Researcher: The target is anaphase-promoting complex subunit 10: MTTPNKTPPGADPKQLERTGTVREIGSQAVWSLSSCKPGFGVDQLRDDNLETYWQSDGSQPHLVNLQFRRKTTVKTLCIYADYKSDESYTPSKISVRVGNNFHNLQEIRQLELVEPSGWIHVPLTDNHKKPTRTFMIQIAVLANHQNGRDTHMRQIKIYTPVEESSIGKFPRCTTIDFMMYRSIR

The starting design is a 64-residue minibinder: MSRELLEKYKRKMREEKERSDLSRDQFFFRFMNEFYAELERQGQSASDEELEEVNEFLFDLLQQ

Modelled complex:
Amino acid sequence: MTTPNKTPPGADPKQLERTGTVREIGSQAVWSLSSCKPGFGVDQLRDDNLETYWQSDGSQPHLVNLQFRRKTTVKTLCIYADYKSDESYTPSKISVRVGNNFHNLQEIRQLELVEPSGWIHVPLTDNHKKPTRTFMIQIAVLANHQNGRDTHMRQIKIYTPVEESSIGKFPRCTTIDFMMYRSIR
Amino acid sequence: MSRELLEKYKRKMREEKERSDLSRDQFFFRFMNEFYAELERQGQSASDEELEEVNEFLFDLLQQ
Repeated sequence: MTTPNKTPPGADPKQLERTGTVREIGSQAVWSLSSCKPGFGVDQLRDDNLETYWQSDGSQPHLVNLQFRRKTTVKTLCIYADYKSDESYTPSKISVRVGNNFHNLQEIRQLELVEPSGWIHVPLTDNHKKPTRTFMIQIAVLANHQNGRDTHMRQIKIYTPVEESSIGKFPRCTTIDFMMYRSIR
Repeated sequence: MSRELLEKYKRKMREEKERSDLSRDQFFFRFMNEFYAELERQGQSASDEELEEVNEFLFDLLQQ
């Protein structure tokens, strides 16, 4: 017997969050879409509800753009796609790009998805295995299954690494000092 | 980049926002492209801190 060549689902990102090694930072970005059907936009990508989805309403490639205020460390992108639910709206080829703006984006990952059935974990490390520092992330859907024109995605999460504990232990009041440091910025 | 150029561009962005019918995304696209094109034309570059300043300014402008 041979194993199907379908894209296997990754772990639920909530499991990754529970390790304490990463933090979801999508709320720190301004999001934009190349198109969407009214009511099927960014809110549906961010609502922690796998029954809702973004639906594009335009020509390929379909774009999700995230723009940060500051150069931001990004480690992992998680996308939820489900072929059984979305059929011809299911992405089959995705390009992930990073850079300062729309004109200096560079592709750091290209994915080919074969009948995906859940979470897809996309590493955003550079050629030296370090998390990428960037002002902008673009997720481009280049193609769908069954030659579909428009696309669905049901959730997108973006993770930064959480800094390991410093040498020595922070007292519990260190949180107050950290907050004062932020205020000085 | 020179402080002069940065302040000139901030002033231009405010003025254009007052007159613009562009959506938030279209305005963001247009002005960042124009900013980088102007920077390149003048042979200047922006540090990460300068880019953060421009992005903060534009985010604040577009939220108002």

How does it sit?

Modeller: All structures and binding outcomes here are computed predictions, not measurements. On the binder's second helix, D25, F28, F29 and Y36 rest against target S32, Q67, F102 and N101, respectively. On its third helix, D48, E52, E56 and D60 form salt bridges with the target's basic loop, R69 to K71. Binder L51 lies against target N100 and F135, and binder F59 against target V30, F68 and R69.

Researcher: Say we engineer F28L+L58F+F59W into the binder. Gain, loss, or no real change in binding?

Modeller: A large predicted gain, making this the best design so far. W59 keeps target V30 and R69, leaves F68 and spreads over S27, Q28 and A29, while L28 and F58 only graze the target. Binder D25 gains hydrogen bonds to the backbone of target L33 and V42, and binder D60 loses its salt bridge. The mutations arrive together, so this design cannot apportion credit.

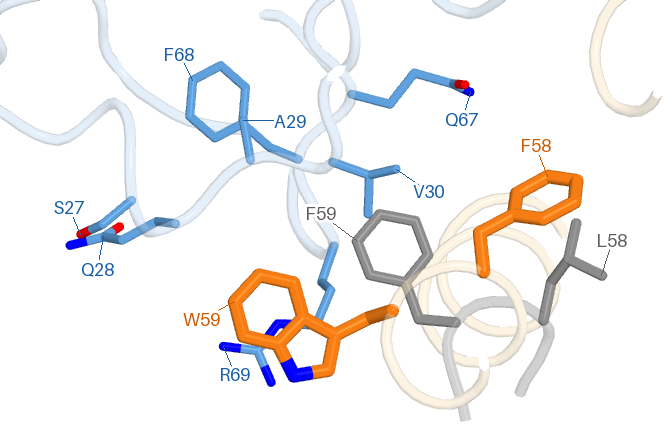
F59W and L58F near target S27 to V30 and R69, with old side chains gray, new ones orange and target residues blue. These views use one predicted model apiece and draw its polar contacts as dashes; a bond that most other predictions lack is treated as absent in the text.

Researcher: Building on that, does D25Q+Y36G+D48W strengthen the binder's hold?

Modeller: No, predicted binding gets much weaker, and no reliable pose emerges. The original residues supply the hydrogen bonds to target L33 and V42, contact with N101 and a salt bridge to K71. Losing any of these could matter.

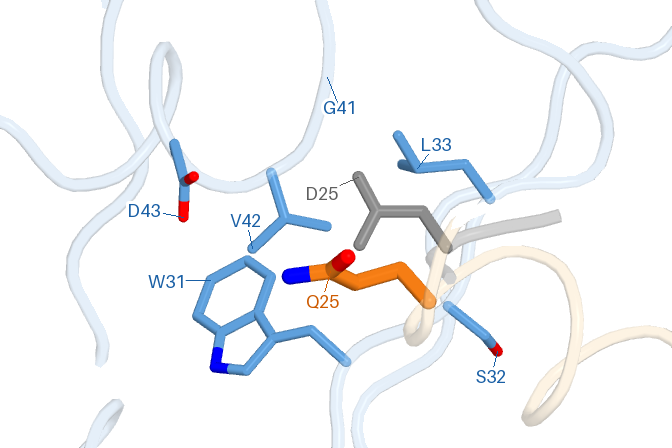
D25Q laid onto the earlier pose, near target L33, V42 and D43.

Researcher: How does L51T+N55A+W59Q affect the thermodynamic favourability of binding?

Modeller: It is predicted to go down. T51 keeps target F135 but loses N100, and A55 cannot make the asparagine's hydrogen bonds to target Q67 and the F68 backbone. Q59 bonds to the backbone of target Q28 and touches V30, but covers less than tryptophan does. Each loss may contribute.

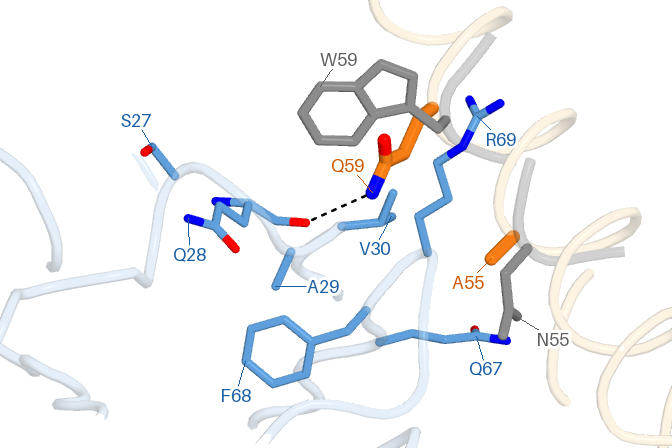
W59Q and N55A beside target S27 to V30 and Q67 to R69.

Researcher: Would D25N alone be an affinity-maturing change?

Modeller: No, it sharply erodes predicted affinity. The pose shifts, and N25 leaves target L33 and V42 for V30, I184 and the W31 backbone. Binder F29 also slips off target L33 and S34. Asparagine is about the size of aspartate, so the charged carboxylate, a good acceptor for backbone NH groups, probably holds this end in place.

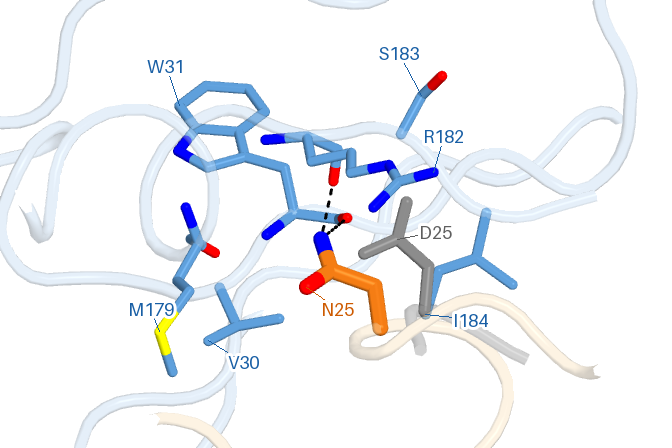
D25N near target V30, W31 and I184, with the old binder laid onto the new pose.

Researcher: Does W59F weaken or strengthen the association?

Modeller: It greatly weakens the modelled association. Phenylalanine still meets target Q28, A29, V30 and R69 but misses S27, and binder D25 loses its backbone hydrogen bond with target L33. This reversal isolates the tryptophan's value: its larger ring system seems to fit this patch better.

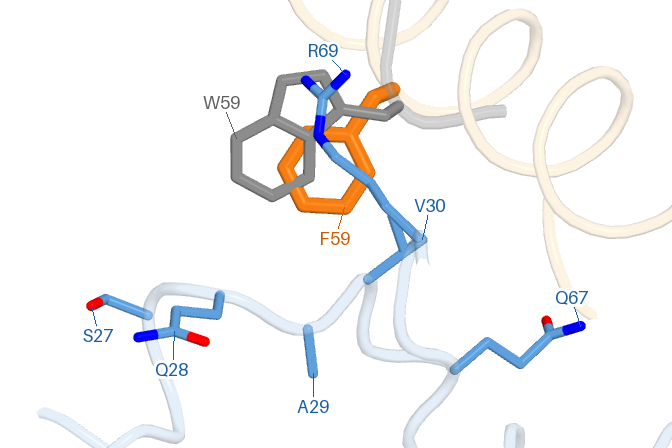
W59F beside target S27 to V30 and R69.

Researcher: Say we introduce S23P+N33D+Y36H. Gain, loss, or no real change?

Modeller: A loss in predicted binding. P23, in a binder loop, makes no lasting contact where serine brushes target C36. D33 and H36 keep their neighbours and add hydrogen bonds to target H103 and N101, respectively. However, the pose shifts and binder D25 lets go of target L33 and V42, which may outweigh those additions.

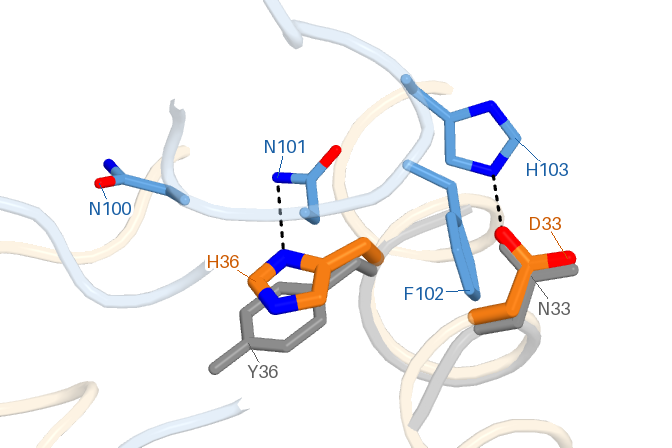
Y36H and N33D near target N101 to H103, with the old binder laid onto the new pose.

Researcher: Does Q26L+Q44N+E52I tighten the binder's grip?

Modeller: No, predicted binding stays roughly where it is, and the mutations are not kept. L26 extends from target S35 to L33 and C36, while binder loop position 44 has no stable contact either way. I52 gives up the salt bridge to target R70 but still leans on R70 and F135. The effects may be small, or may cancel.

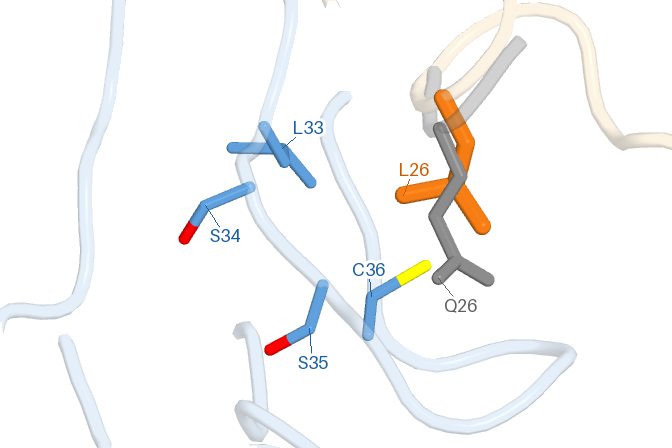
Q26L beside target L33 to C36.

Researcher: What happens to the favourability of binding with D25R+F29I+Y36S?

Modeller: It falls steeply in the prediction, and the binder shifts. R25 meets target V30 instead of L33 and V42. Binder F29 spans target S32 to S34, L63 and N65, whereas I29 reaches only target S32 and F102. S36 stays by target N101 and hydrogen-bonds to it. Both the charge reversal and the lost aromatic rings are plausible causes.

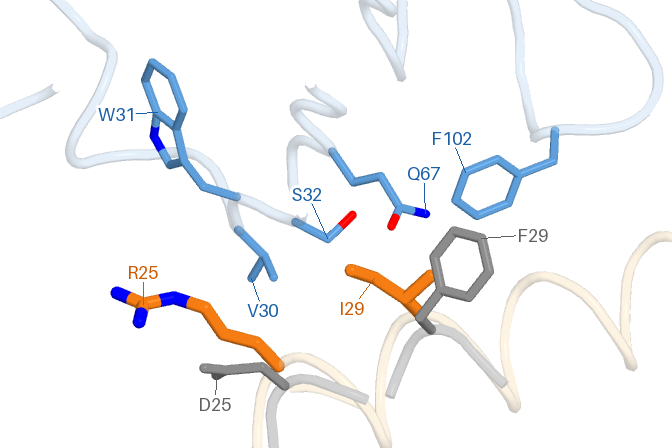
F29I and D25R near target V30, S32 and F102, with the old binder laid onto the new pose.

Researcher: Would Y36W count as affinity-maturing?

Modeller: Yes, predicted affinity improves, and Y36W joins F28L+L58F+F59W in the best design so far. Tyrosine touches target N101, while tryptophan reaches F102 as well. Its broader aromatic face probably covers this loop more fully.

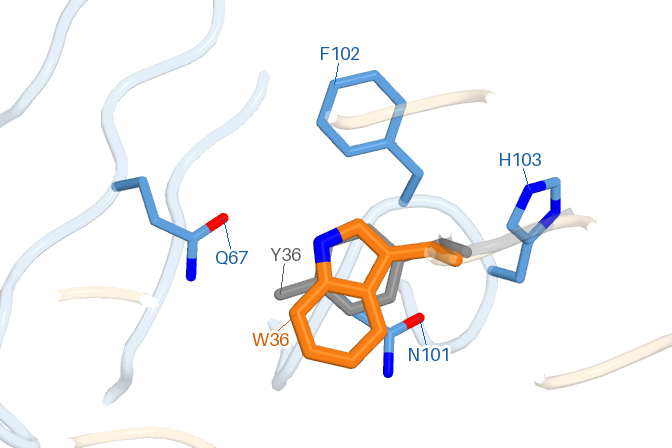
Y36W beside target N101, F102 and H103.

Researcher: On that background, does N55L+E56D+W59F weaken or strengthen the association?

Modeller: It weakens the predicted association greatly. L55 adds contact with target F135 but forfeits the hydrogen bonds to Q67 and F68. D56 bridges to target R70 as well as R69, and F59 loses target S27 to A29. The pose shifts, pulling binder D25 off target L33. Since W59F is costly alone, the other mutations' share is unclear.

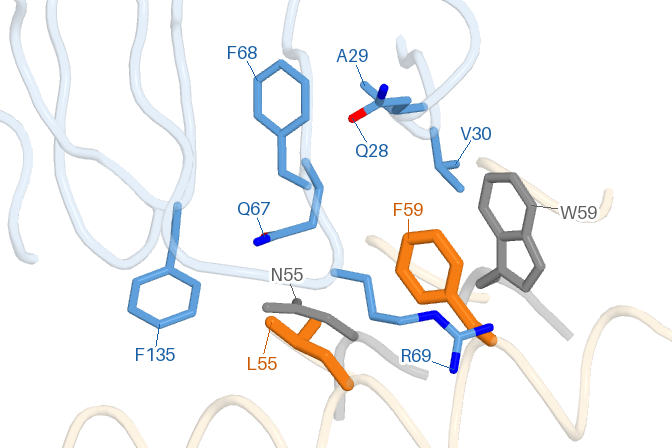
W59F and N55L near target V30, Q67 to R69 and F135.

Researcher: Say we put in E56I. Gain, loss, or little change?

Modeller: A large loss in computed binding. Isoleucine still touches target R69 but cannot form glutamate's salt bridge with it. Binder F29 also loses target S32 and N65. That arginine appears to need an acidic partner here.

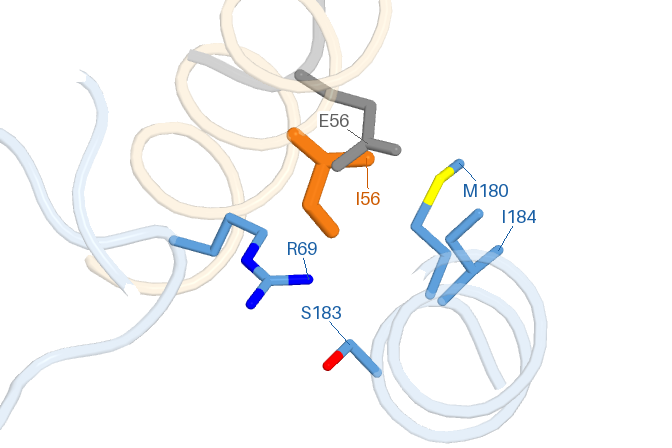
E56I near target R69, M180, S183 and I184.

Researcher: Does A46V+E56D+W59F strengthen the hold on the target?

Modeller: No, binding is expected to be much weaker. Binder loop position 46 has no lasting contact before or after. D56 again pairs with target R69 and R70, but F59 loses target S27 and Q28, and binder R24 loses its salt bridge to target D43. The missing tryptophan could explain the result, so E56D cannot be judged separately.

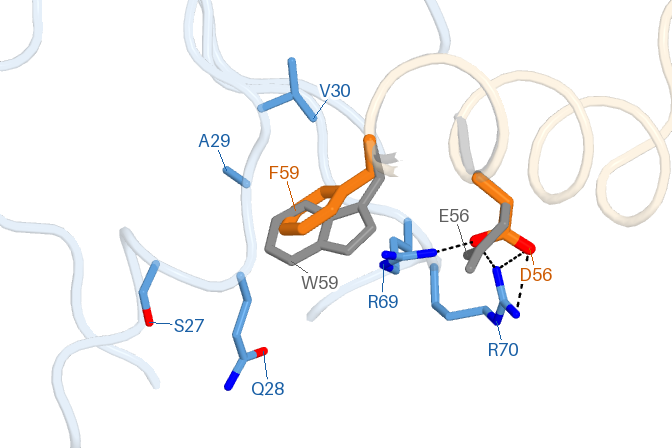
W59F and E56D beside target S27 to V30, R69 and R70.

Researcher: With W36 now in the binder, how does D25N affect the favourability of binding?

Modeller: It drops sharply in the prediction. N25 loses the hydrogen bonds to target L33 and V42 and merely brushes W31 and S32. The same outcome on both backgrounds supports a specific need for aspartate.

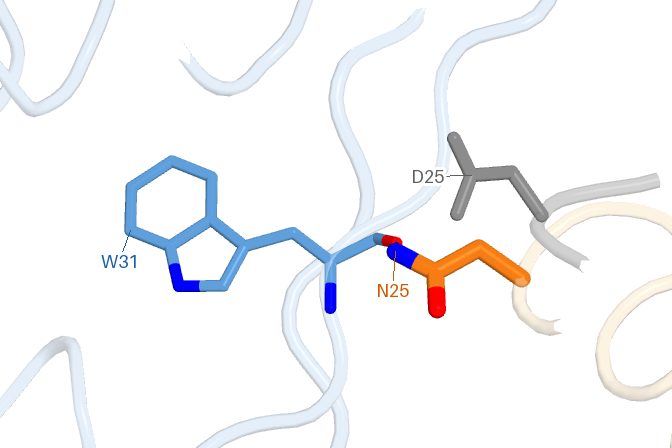
D25N near target W31, with the old binder laid onto the new pose.

Researcher: Would E49D mature affinity?

Modeller: No, predicted affinity stays flat, and the mutation is not carried forward. Neither acid at this third-helix position engages the target steadily, so shortening it probably disturbs little.

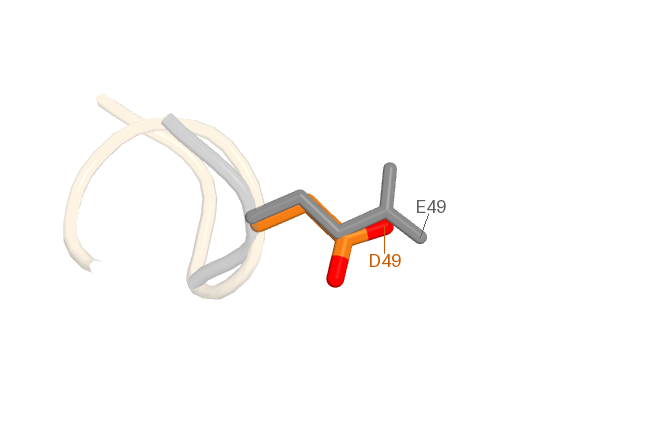
E49D, with no target residue close enough to be drawn.

Researcher: Does E52D weaken or strengthen the association?

Modeller: It weakens the modelled association. Here binder E52 rests against target R70 and F135. The shorter aspartate forms a salt bridge with R70 but loses F135. The earlier E52I design keeps that contact and fares about as well as its parent, which suggests that reaching the ring matters more than charge.

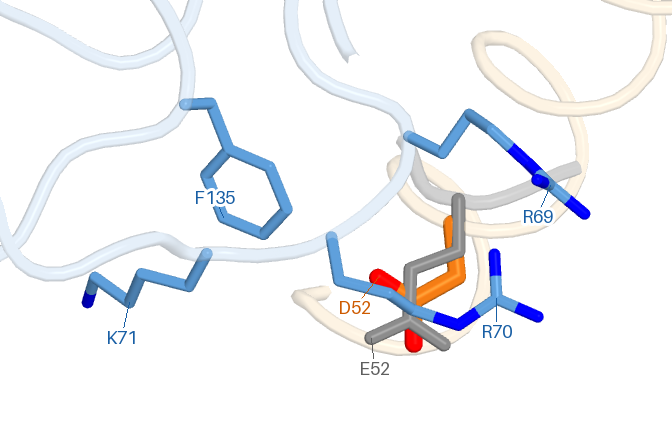
E52D beside target R70 and F135.

Researcher: Say we engineer in W59E. Gain, loss, or no real change?

Modeller: A large predicted loss. Glutamate keeps target V30 and forms a salt bridge with R69, but abandons S27 to A29. A charge pair apparently cannot replace the broad contact of the indole ring.

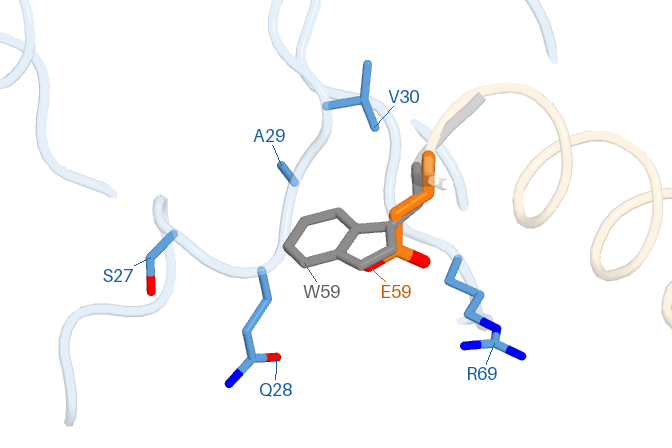
W59E beside target S27 to V30 and R69.

Researcher: Which design is best overall?

Modeller: The one carrying F28L+Y36W+L58F+F59W, which is predicted to bind far better than the start and has a confidently modelled interface: MSRELLEKYKRKMREEKERSDLSRDQFLFRFMNEFWAELERQGQSASDEELEEVNEFFWDLLQQ

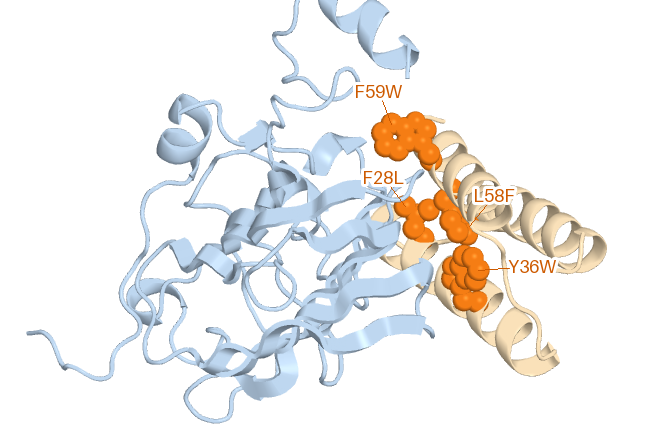
The final complex, with the target pale blue, the binder pale orange and side chains that differ from the start as orange spheres.

Researcher: What does this target want from a binder?

Modeller: On the binder's second helix, the predictions favour aspartate at 25, bonded to the backbone of target L33 and V42, and tryptophan at 36, against target N101 and F102. Binder F29 makes broad contact between them, although no single mutation tests it.

On the third helix, they favour tryptophan at 59 across target S27 to V30, an acid at 56 for target R69, and a side chain at 52 that reaches target F135. Binder D48, L51 and N55 add a salt bridge, nonpolar contact and hydrogen bonds, respectively, but their individual worth is untested.

The predictions argue against even the conservative D25N, against smaller or polar residues at 59, against a nonpolar swap at 56 and against aspartate at 52. Extra hydrogen bonds or salt bridges do not appear to compensate when these anchors are lost.